Designing a nanobody against an ArsR family regulator

How can a binder cover exposed hydrophobic side chains while accommodating the charged and polar groups around them? This largely helical site on an ArsR family transcriptional regulator from Pseudonocardiaceae poses that problem, with a phenylalanine and a leucine lying among arginines, serines and a glutamine.

Target sequence: MTASSLTHRDRAVLRAVADGRCEISGSSLLVDGLCCADQFAGLRLRSAGLISTRPGPAALTSAGYEILAAA

Starting nanobody: QVKLEESGGGLVQAGRSLRLSCAASEHISSLNFIGWFRQAPGKERESVAVIDVTGDETSYADSVKGRFTISRDNAKKTLYLQMNSLKPEDTAVYYCAALYYRGGWQESWGQGTQVTVSS

Backbone model:
């Protein structure tokens, strides 16, 4: 996934992760304790290597920081 | 677009079992993620069980762990959900859904199949 292929919604999710507002729970990504309306957003971003994969607090990878900064 | 069609829903007594099927228009091995989601009346749709096809890993919602089993038959292009020890709170429309990469991320959703669990 490249910076040019990110949607505005994807960027908002990455920013929320950067702000420490996200948690990984099973296959779901919670934002401020609520399930993301985009049911696959977390899986898409994890599969692209942009956010962490372990349960619990979500974090950007180095690739996630770089792609968000390039925007 | 990958087409998905659920079947196997119905009315079932609490404590009994039900198996859902999802027929896909492509082999499951060609997808990145596929799974089951459900939506109860007045509630948000939630993830039930999802397979990471490329990693051969499965995740379950806490509420169904130990009772539900997701599985697949790649040759038959079919995803299954075995639902044991059903409870009234499992009552929902169950959806099959997939995430896959075709020049960009795409997703497909079935129309849903109703599961009603009576006490």
């Amino acid at each position: 996934m490249t910076a040019s292929s990110l949607t505005h919604r994807d960027r908002a999710v990455l920013r929320a992760v950067a702000d420490g507002r996200c948690e990984i729970s099973g296959s779901s990504l919670l934002v401020d304790g609520l399930c993301c309306a985009d049911q696959f957003a977390g899986l898409r971003l994890r599969s692209a290597g942009l956010i962490s994969t372990r349960p619990g607090p979500a974090a950007l990878t180095s690739a996630g920081y770089e792609i968000l900064a390039a925007a | 677009q990958v087409k998905l069609e659920e079947s196997g829903g119905g009315l079932v007594q609490a404590g009994r079992s039900l198996r859902l099927s999802c027929a896909a228009s492509e082999h499951i091995s060609s997808l990145n993620f596929i799974g089951w989601f459900r939506q109860a009346p007045g509630k948000e749709r939630e993830s039930v069980a999802v397979i990471d096809v490329t990693g051969d890993e499965t995740s379950y919602a806490d509420s169904v762990k130990g009772r539900f089993t997701i599985s697949r038959d790649n040759a038959k292009k079919t995803l299954y959900l075995q639902m044991n020890s059903l409870k009234p709170e499992d009552t929902a429309v169950y959806y099959c859904a997939a995430l896959y990469y075709r020049g960009g991320w795409q997703e497909s959703w079935g129309q849903g199949t109703q599961v009603t669990v009576s006490s």

Every structure and outcome here reflects a computed view of the interface, not a laboratory measurement. Numbering is sequential along each chain and follows no antibody scheme.

At the start, the binder gathers framework residues Phe37 and Trp109 and part of its third binding loop, CDR3, around target Phe40. CDR1 meets target Leu43, and CDR2 meets target Gly26 and Ser27. Each round makes substitutions in the current lead, which is initially this design.

1. A97D+E107D changes CDR3 residues Ala97 and Glu107. Both touch target Phe40, and Glu107 sits near the similarly charged target Asp38. With the pair installed, the binder is predicted to be inferior, so the starting design stays. No reliable binding arrangement emerges, perhaps because Asp97 puts a charge against an aromatic ring, though either substitution could be responsible.

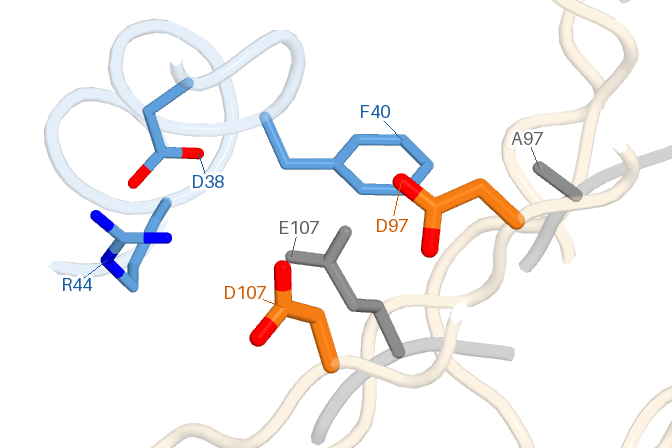
E107D and A97D are shown with old side chains in gray, new ones in orange, and target Asp38, Phe40 and Arg44 in blue. These views use one predicted model apiece and draw its polar contacts as dashes; the text follows the consensus of the predictions, so the two can differ.

2. S59Y replaces a CDR2 serine resting on target Gly26. The variant is expected to surpass the current lead in binding, and takes its place. Tyr59 touches target Gly26 and Ser27 and hydrogen-bonds to target Arg46. Its ring probably covers more of the loop while carrying a hydroxyl farther than serine can.

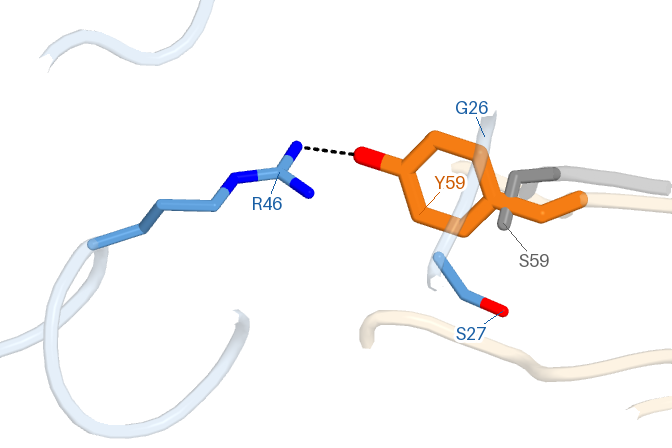
S59Y is shown with target Gly26, Ser27 and Arg46.

3. G55W+Y101W alters Gly55 in CDR2 and Tyr101 in CDR3, neither in consistent contact with the target. Against the current lead, the variant ranks lower for predicted binding and is dropped. Neither tryptophan finds a steady partner, so the contacts leave the decline unexplained.

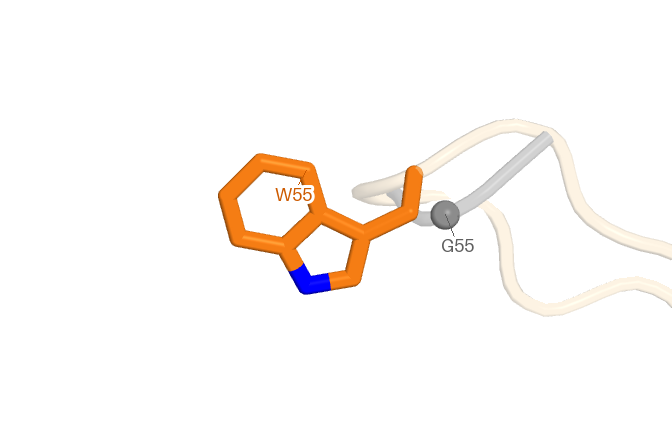
G55W is shown, with no target residue near enough to draw.

4. Y59K+A98W+W105I replaces Tyr59, the partner of target Arg46; Ala98, which grazes target Phe40; and Trp105, which lies against target Arg44 and Ser47. The prediction is a far inferior binder, with no dependable placement. Lost aromatic packing and added bulk in CDR3 are both plausible causes.

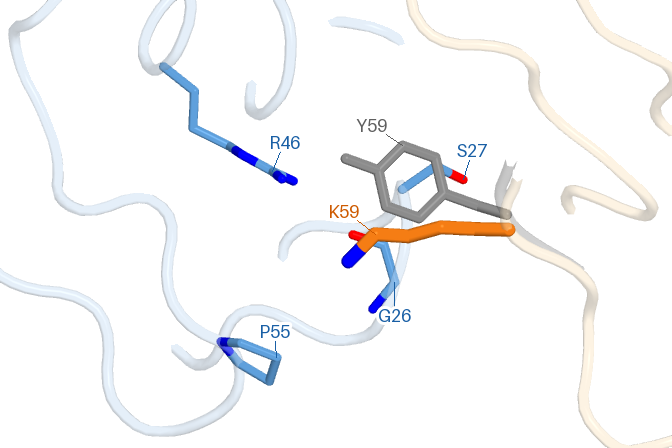
Y59K is overlaid on the earlier pose beside target Gly26, Ser27, Arg46 and Pro55.

5. F33V+Y59G+L99F changes Tyr59 again, along with CDR1's Phe33, on target Leu43, and CDR3's Leu99, on target Phe40, Leu43 and Arg44. Binding is expected to fall far short of the current lead. The complex is uncertain; removing two rings may cost packing that Phe99 cannot replace.

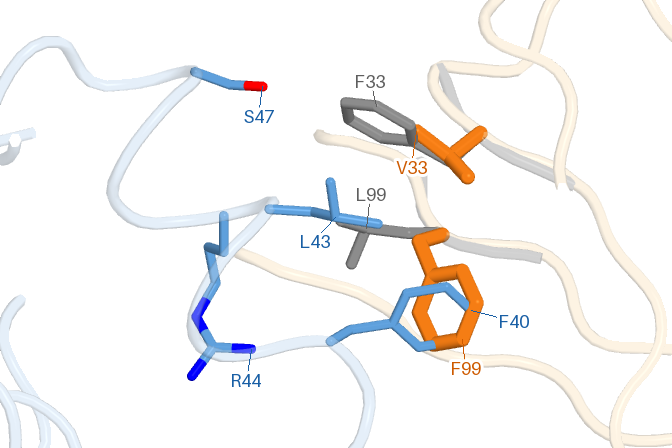
L99F and F33V are overlaid on the earlier pose beside target Phe40, Leu43, Arg44 and Ser47.

6. F33I+A98W+L99Y revisits Phe33, Ala98 and Leu99, which face the target helix bearing Phe40 and Leu43. The variant ranks far lower for predicted binding. It has no convincing docked position, possibly because larger neighboring side chains crowd CDR3.

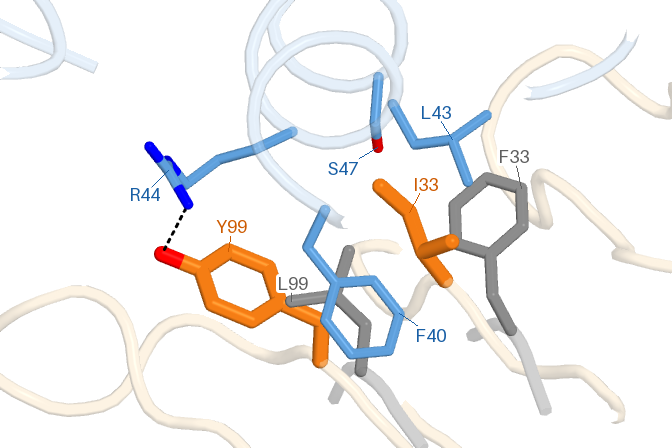
F33I and L99Y appear with target Phe40, Leu43, Arg44 and Ser47.

7. D52L+E107M removes two binder charges: Asp52 in CDR2, which lacks a steady target partner, and Glu107, beside target Phe40 and Asp38. With these installed, the binder is modelled as far inferior. No trustworthy arrangement is available to show why.

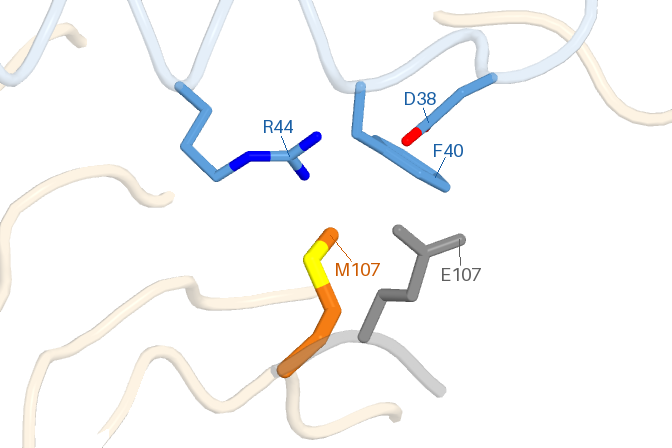
E107M appears with target Asp38, Phe40 and Arg44.

8. E107M alone replaces the glutamate beside target Phe40 and Asp38. The variant is expected to bind far less well than the current lead, which still carries only S59Y. Placement is again uncertain, suggesting that Glu107 contributes something here that outweighs any repulsion from target Asp38.

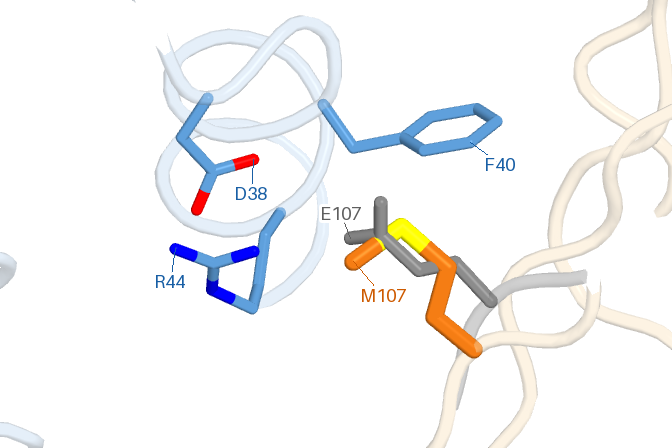
E107M is drawn beside target Asp38, Phe40 and Arg44.

9. V50A+Y59L+L99S shrinks Val50, on target Ser27; Tyr59, on the same loop and target Arg46; and Leu99, on the target helix. Predicted binding ranks below the current lead. The binder shifts: Ala50 only brushes the target, Leu59 keeps just target Ser27, and Ser99 just target Phe40. Binder Phe33 gains packing, but Trp109 leaves target Phe40, and the losses apparently outweigh the gains.

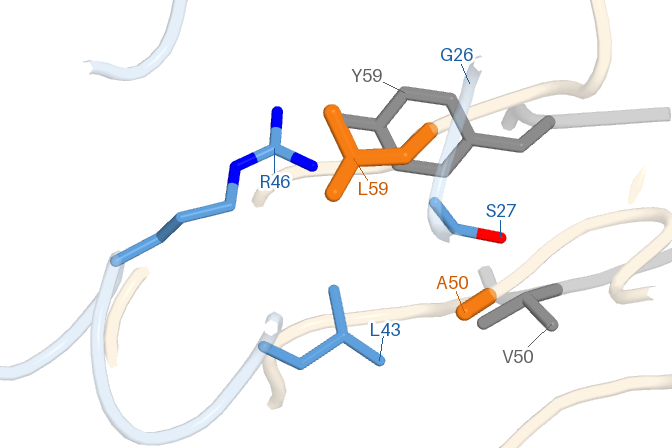
Y59L and V50A appear with target Gly26, Ser27, Leu43 and Arg46.

10. G55W alone replaces the CDR2 glycine that has no consistent target contact. The binder is predicted to be inferior and is set aside. Trp55 also lacks a steady partner, so the contacts offer no explanation.

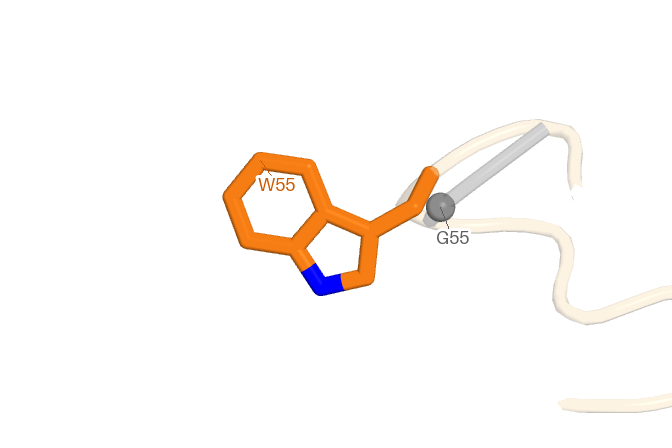
G55W appears with no target residue within drawing range.

11. V50Q+Y59P+E107Y changes Val50 and Tyr59, both on target Ser27, and Glu107, on target Phe40. Expected binding falls far short of the current lead. No credible complex emerges. Proline may distort the CDR2 backbone, but the three effects cannot be separated.

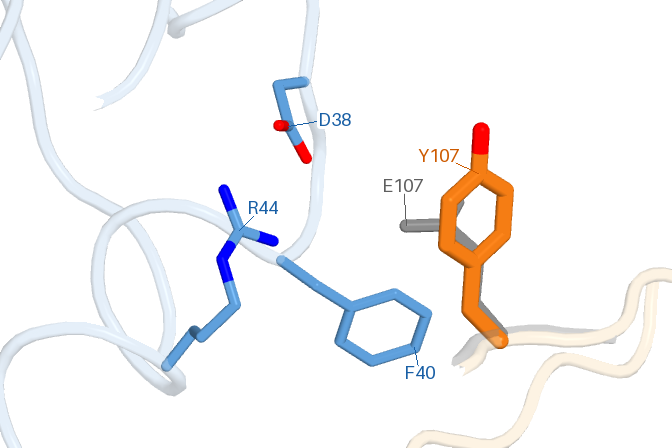
E107Y is overlaid on the earlier pose beside target Asp38, Phe40 and Arg44.

12. G55W+L99G+Y101W replaces the unengaged Gly55 and Tyr101, plus Leu99, which touches target Phe40, Leu43 and Arg44. The variant ranks higher for predicted binding and becomes the current lead. Trp55 remains unengaged and Gly99 scarcely reaches target Phe40, but Trp101 lies against target Met1, Arg44 and Ala48 and hydrogen-bonds to target Ser47. Binder Trp105 gains target Phe40, and Glu107 forms a salt bridge with target Arg44. Only L99G distinguishes this from round 3, so glycine probably supplies room or flexibility that lets Trp101 engage.

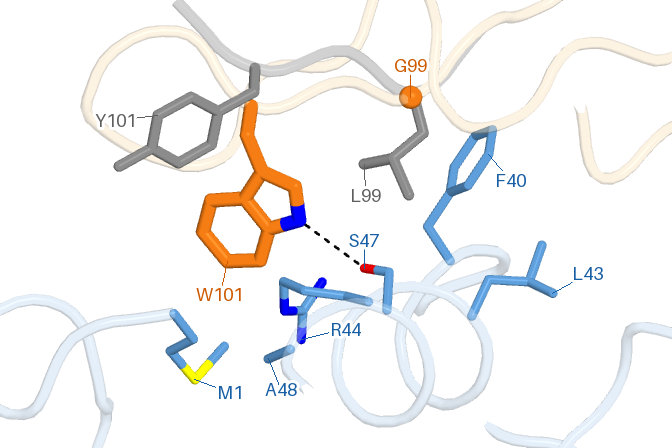
Y101W and L99G appear with target Met1, Phe40, Leu43, Arg44, Ser47 and Ala48.

13. V50S+E107T replaces Val50, on target Ser27, and Glu107, which touches target Phe40 and now pairs with target Arg44. The predicted result is a far inferior binder with no settled position. Shorter polar side chains may sacrifice both the packing and the salt bridge.

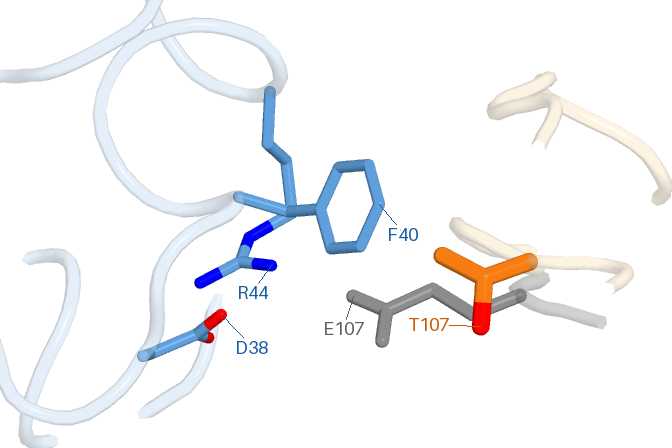
E107T appears with target Asp38, Phe40 and Arg44.

14. E107M exchanges that same salt-bridging glutamate on its own. The variant is expected to fall short of the current lead in binding. Met107 keeps target Phe40 but cannot pair with target Arg44. The binder shifts, gaining packing through Phe33 and Val50 while its Phe37 and Arg45 lose contacts with target Gln39. The lost polar interactions may account for the decline.

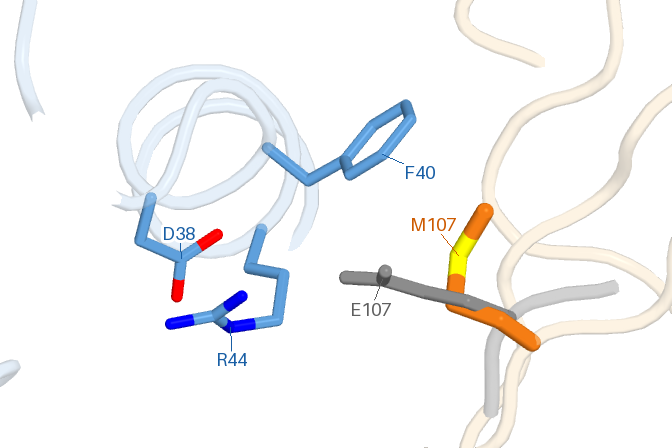
E107M is shown near target Asp38, Phe40 and Arg44.

15. D52L+E107M replaces the unengaged Asp52 together with Glu107, the partner of target Arg44. The variant ranks higher for predicted binding, and both substitutions are carried forward. Leu52 rests on target Arg46 and Thr53, and Met107 on target Phe40. In the shifted complex, binder Phe33 gains target Phe40 and Arg44, and binder Arg45 hydrogen-bonds to target Gln39. Binder Phe37 loses that glutamine, and Tyr59 loses target Gly26 and Arg46. Comparison with round 14 credits Leu52, probably for covering the nonpolar parts of arginine and threonine. The same pair fares badly in round 7, so its benefit appears to depend on the round 12 substitutions.

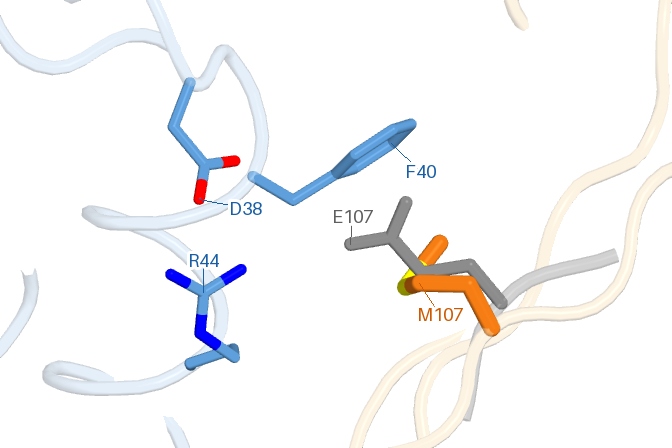
E107M is drawn with target Asp38, Phe40 and Arg44.

16. W101S removes the CDR3 ring now resting on target Met1 and Ser5. With serine installed, the binder is predicted to be inferior, so Trp101 stays. Ser101 has no steady partner, and contacts elsewhere with target Arg44, Gln39 and Ser28 are lost. The ring likely helps steady the whole arrangement.

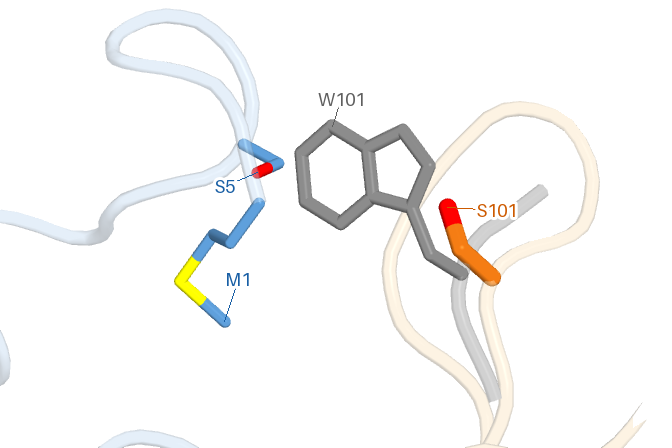
W101S appears with target Met1 and Ser5.

The best design overall comes from round 15 and carries D52L+G55W+S59Y+L99G+Y101W+E107M. Its predicted binding is far better than the starting design's, and its interface is modelled with confidence.

Final nanobody: QVKLEESGGGLVQAGRSLRLSCAASEHISSLNFIGWFRQAPGKERESVAVILVTWDETYYADSVKGRFTISRDNAKKTLYLQMNSLKPEDTAVYYCAAGYWRGGWQMSWGQGTQVTVSS

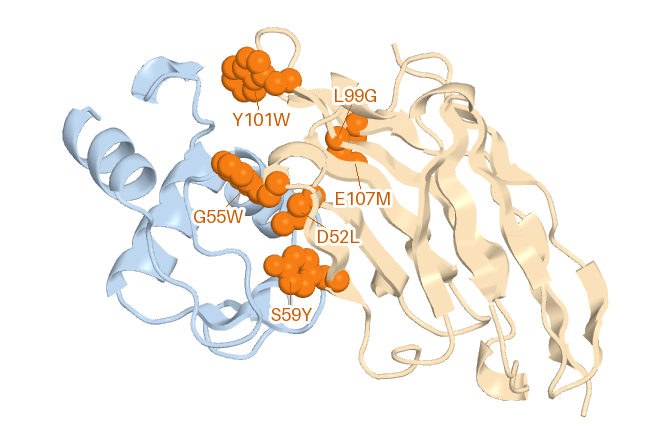
The final complex shows the target in pale blue and the binder in pale orange, with side chains that differ from the start as orange spheres.

For this target, the predictions favor a hydrophobic cover over its Phe40, supplied by binder Phe33, Phe37, Met107 and Trp109, with Val50 against target Leu43 and Ser27. In CDR3 they favor tiny Gly99 alongside bulky Trp101 and Trp105, whose rings reach the target's N-terminus.

In CDR2 they favor nonpolar Leu52 and aromatic side chains that can also hydrogen-bond. In the final model, Tyr59 bonds to target Thr53 and Trp55 to the backbone of target Arg46 and Ser47, although G55W alone is unfavorable. Binder Arg45, Ser47, Thr54 and Glu57 add further hydrogen bonds.

The predictions disfavor serine at binder position 101, along with combinations that strip the rings from positions 33 and 59 or enlarge positions 98 and 99. Replacing Glu107 is favored only with methionine, and only alongside Leu52 and the round 12 substitutions, so each choice is best judged together with the rest of the interface.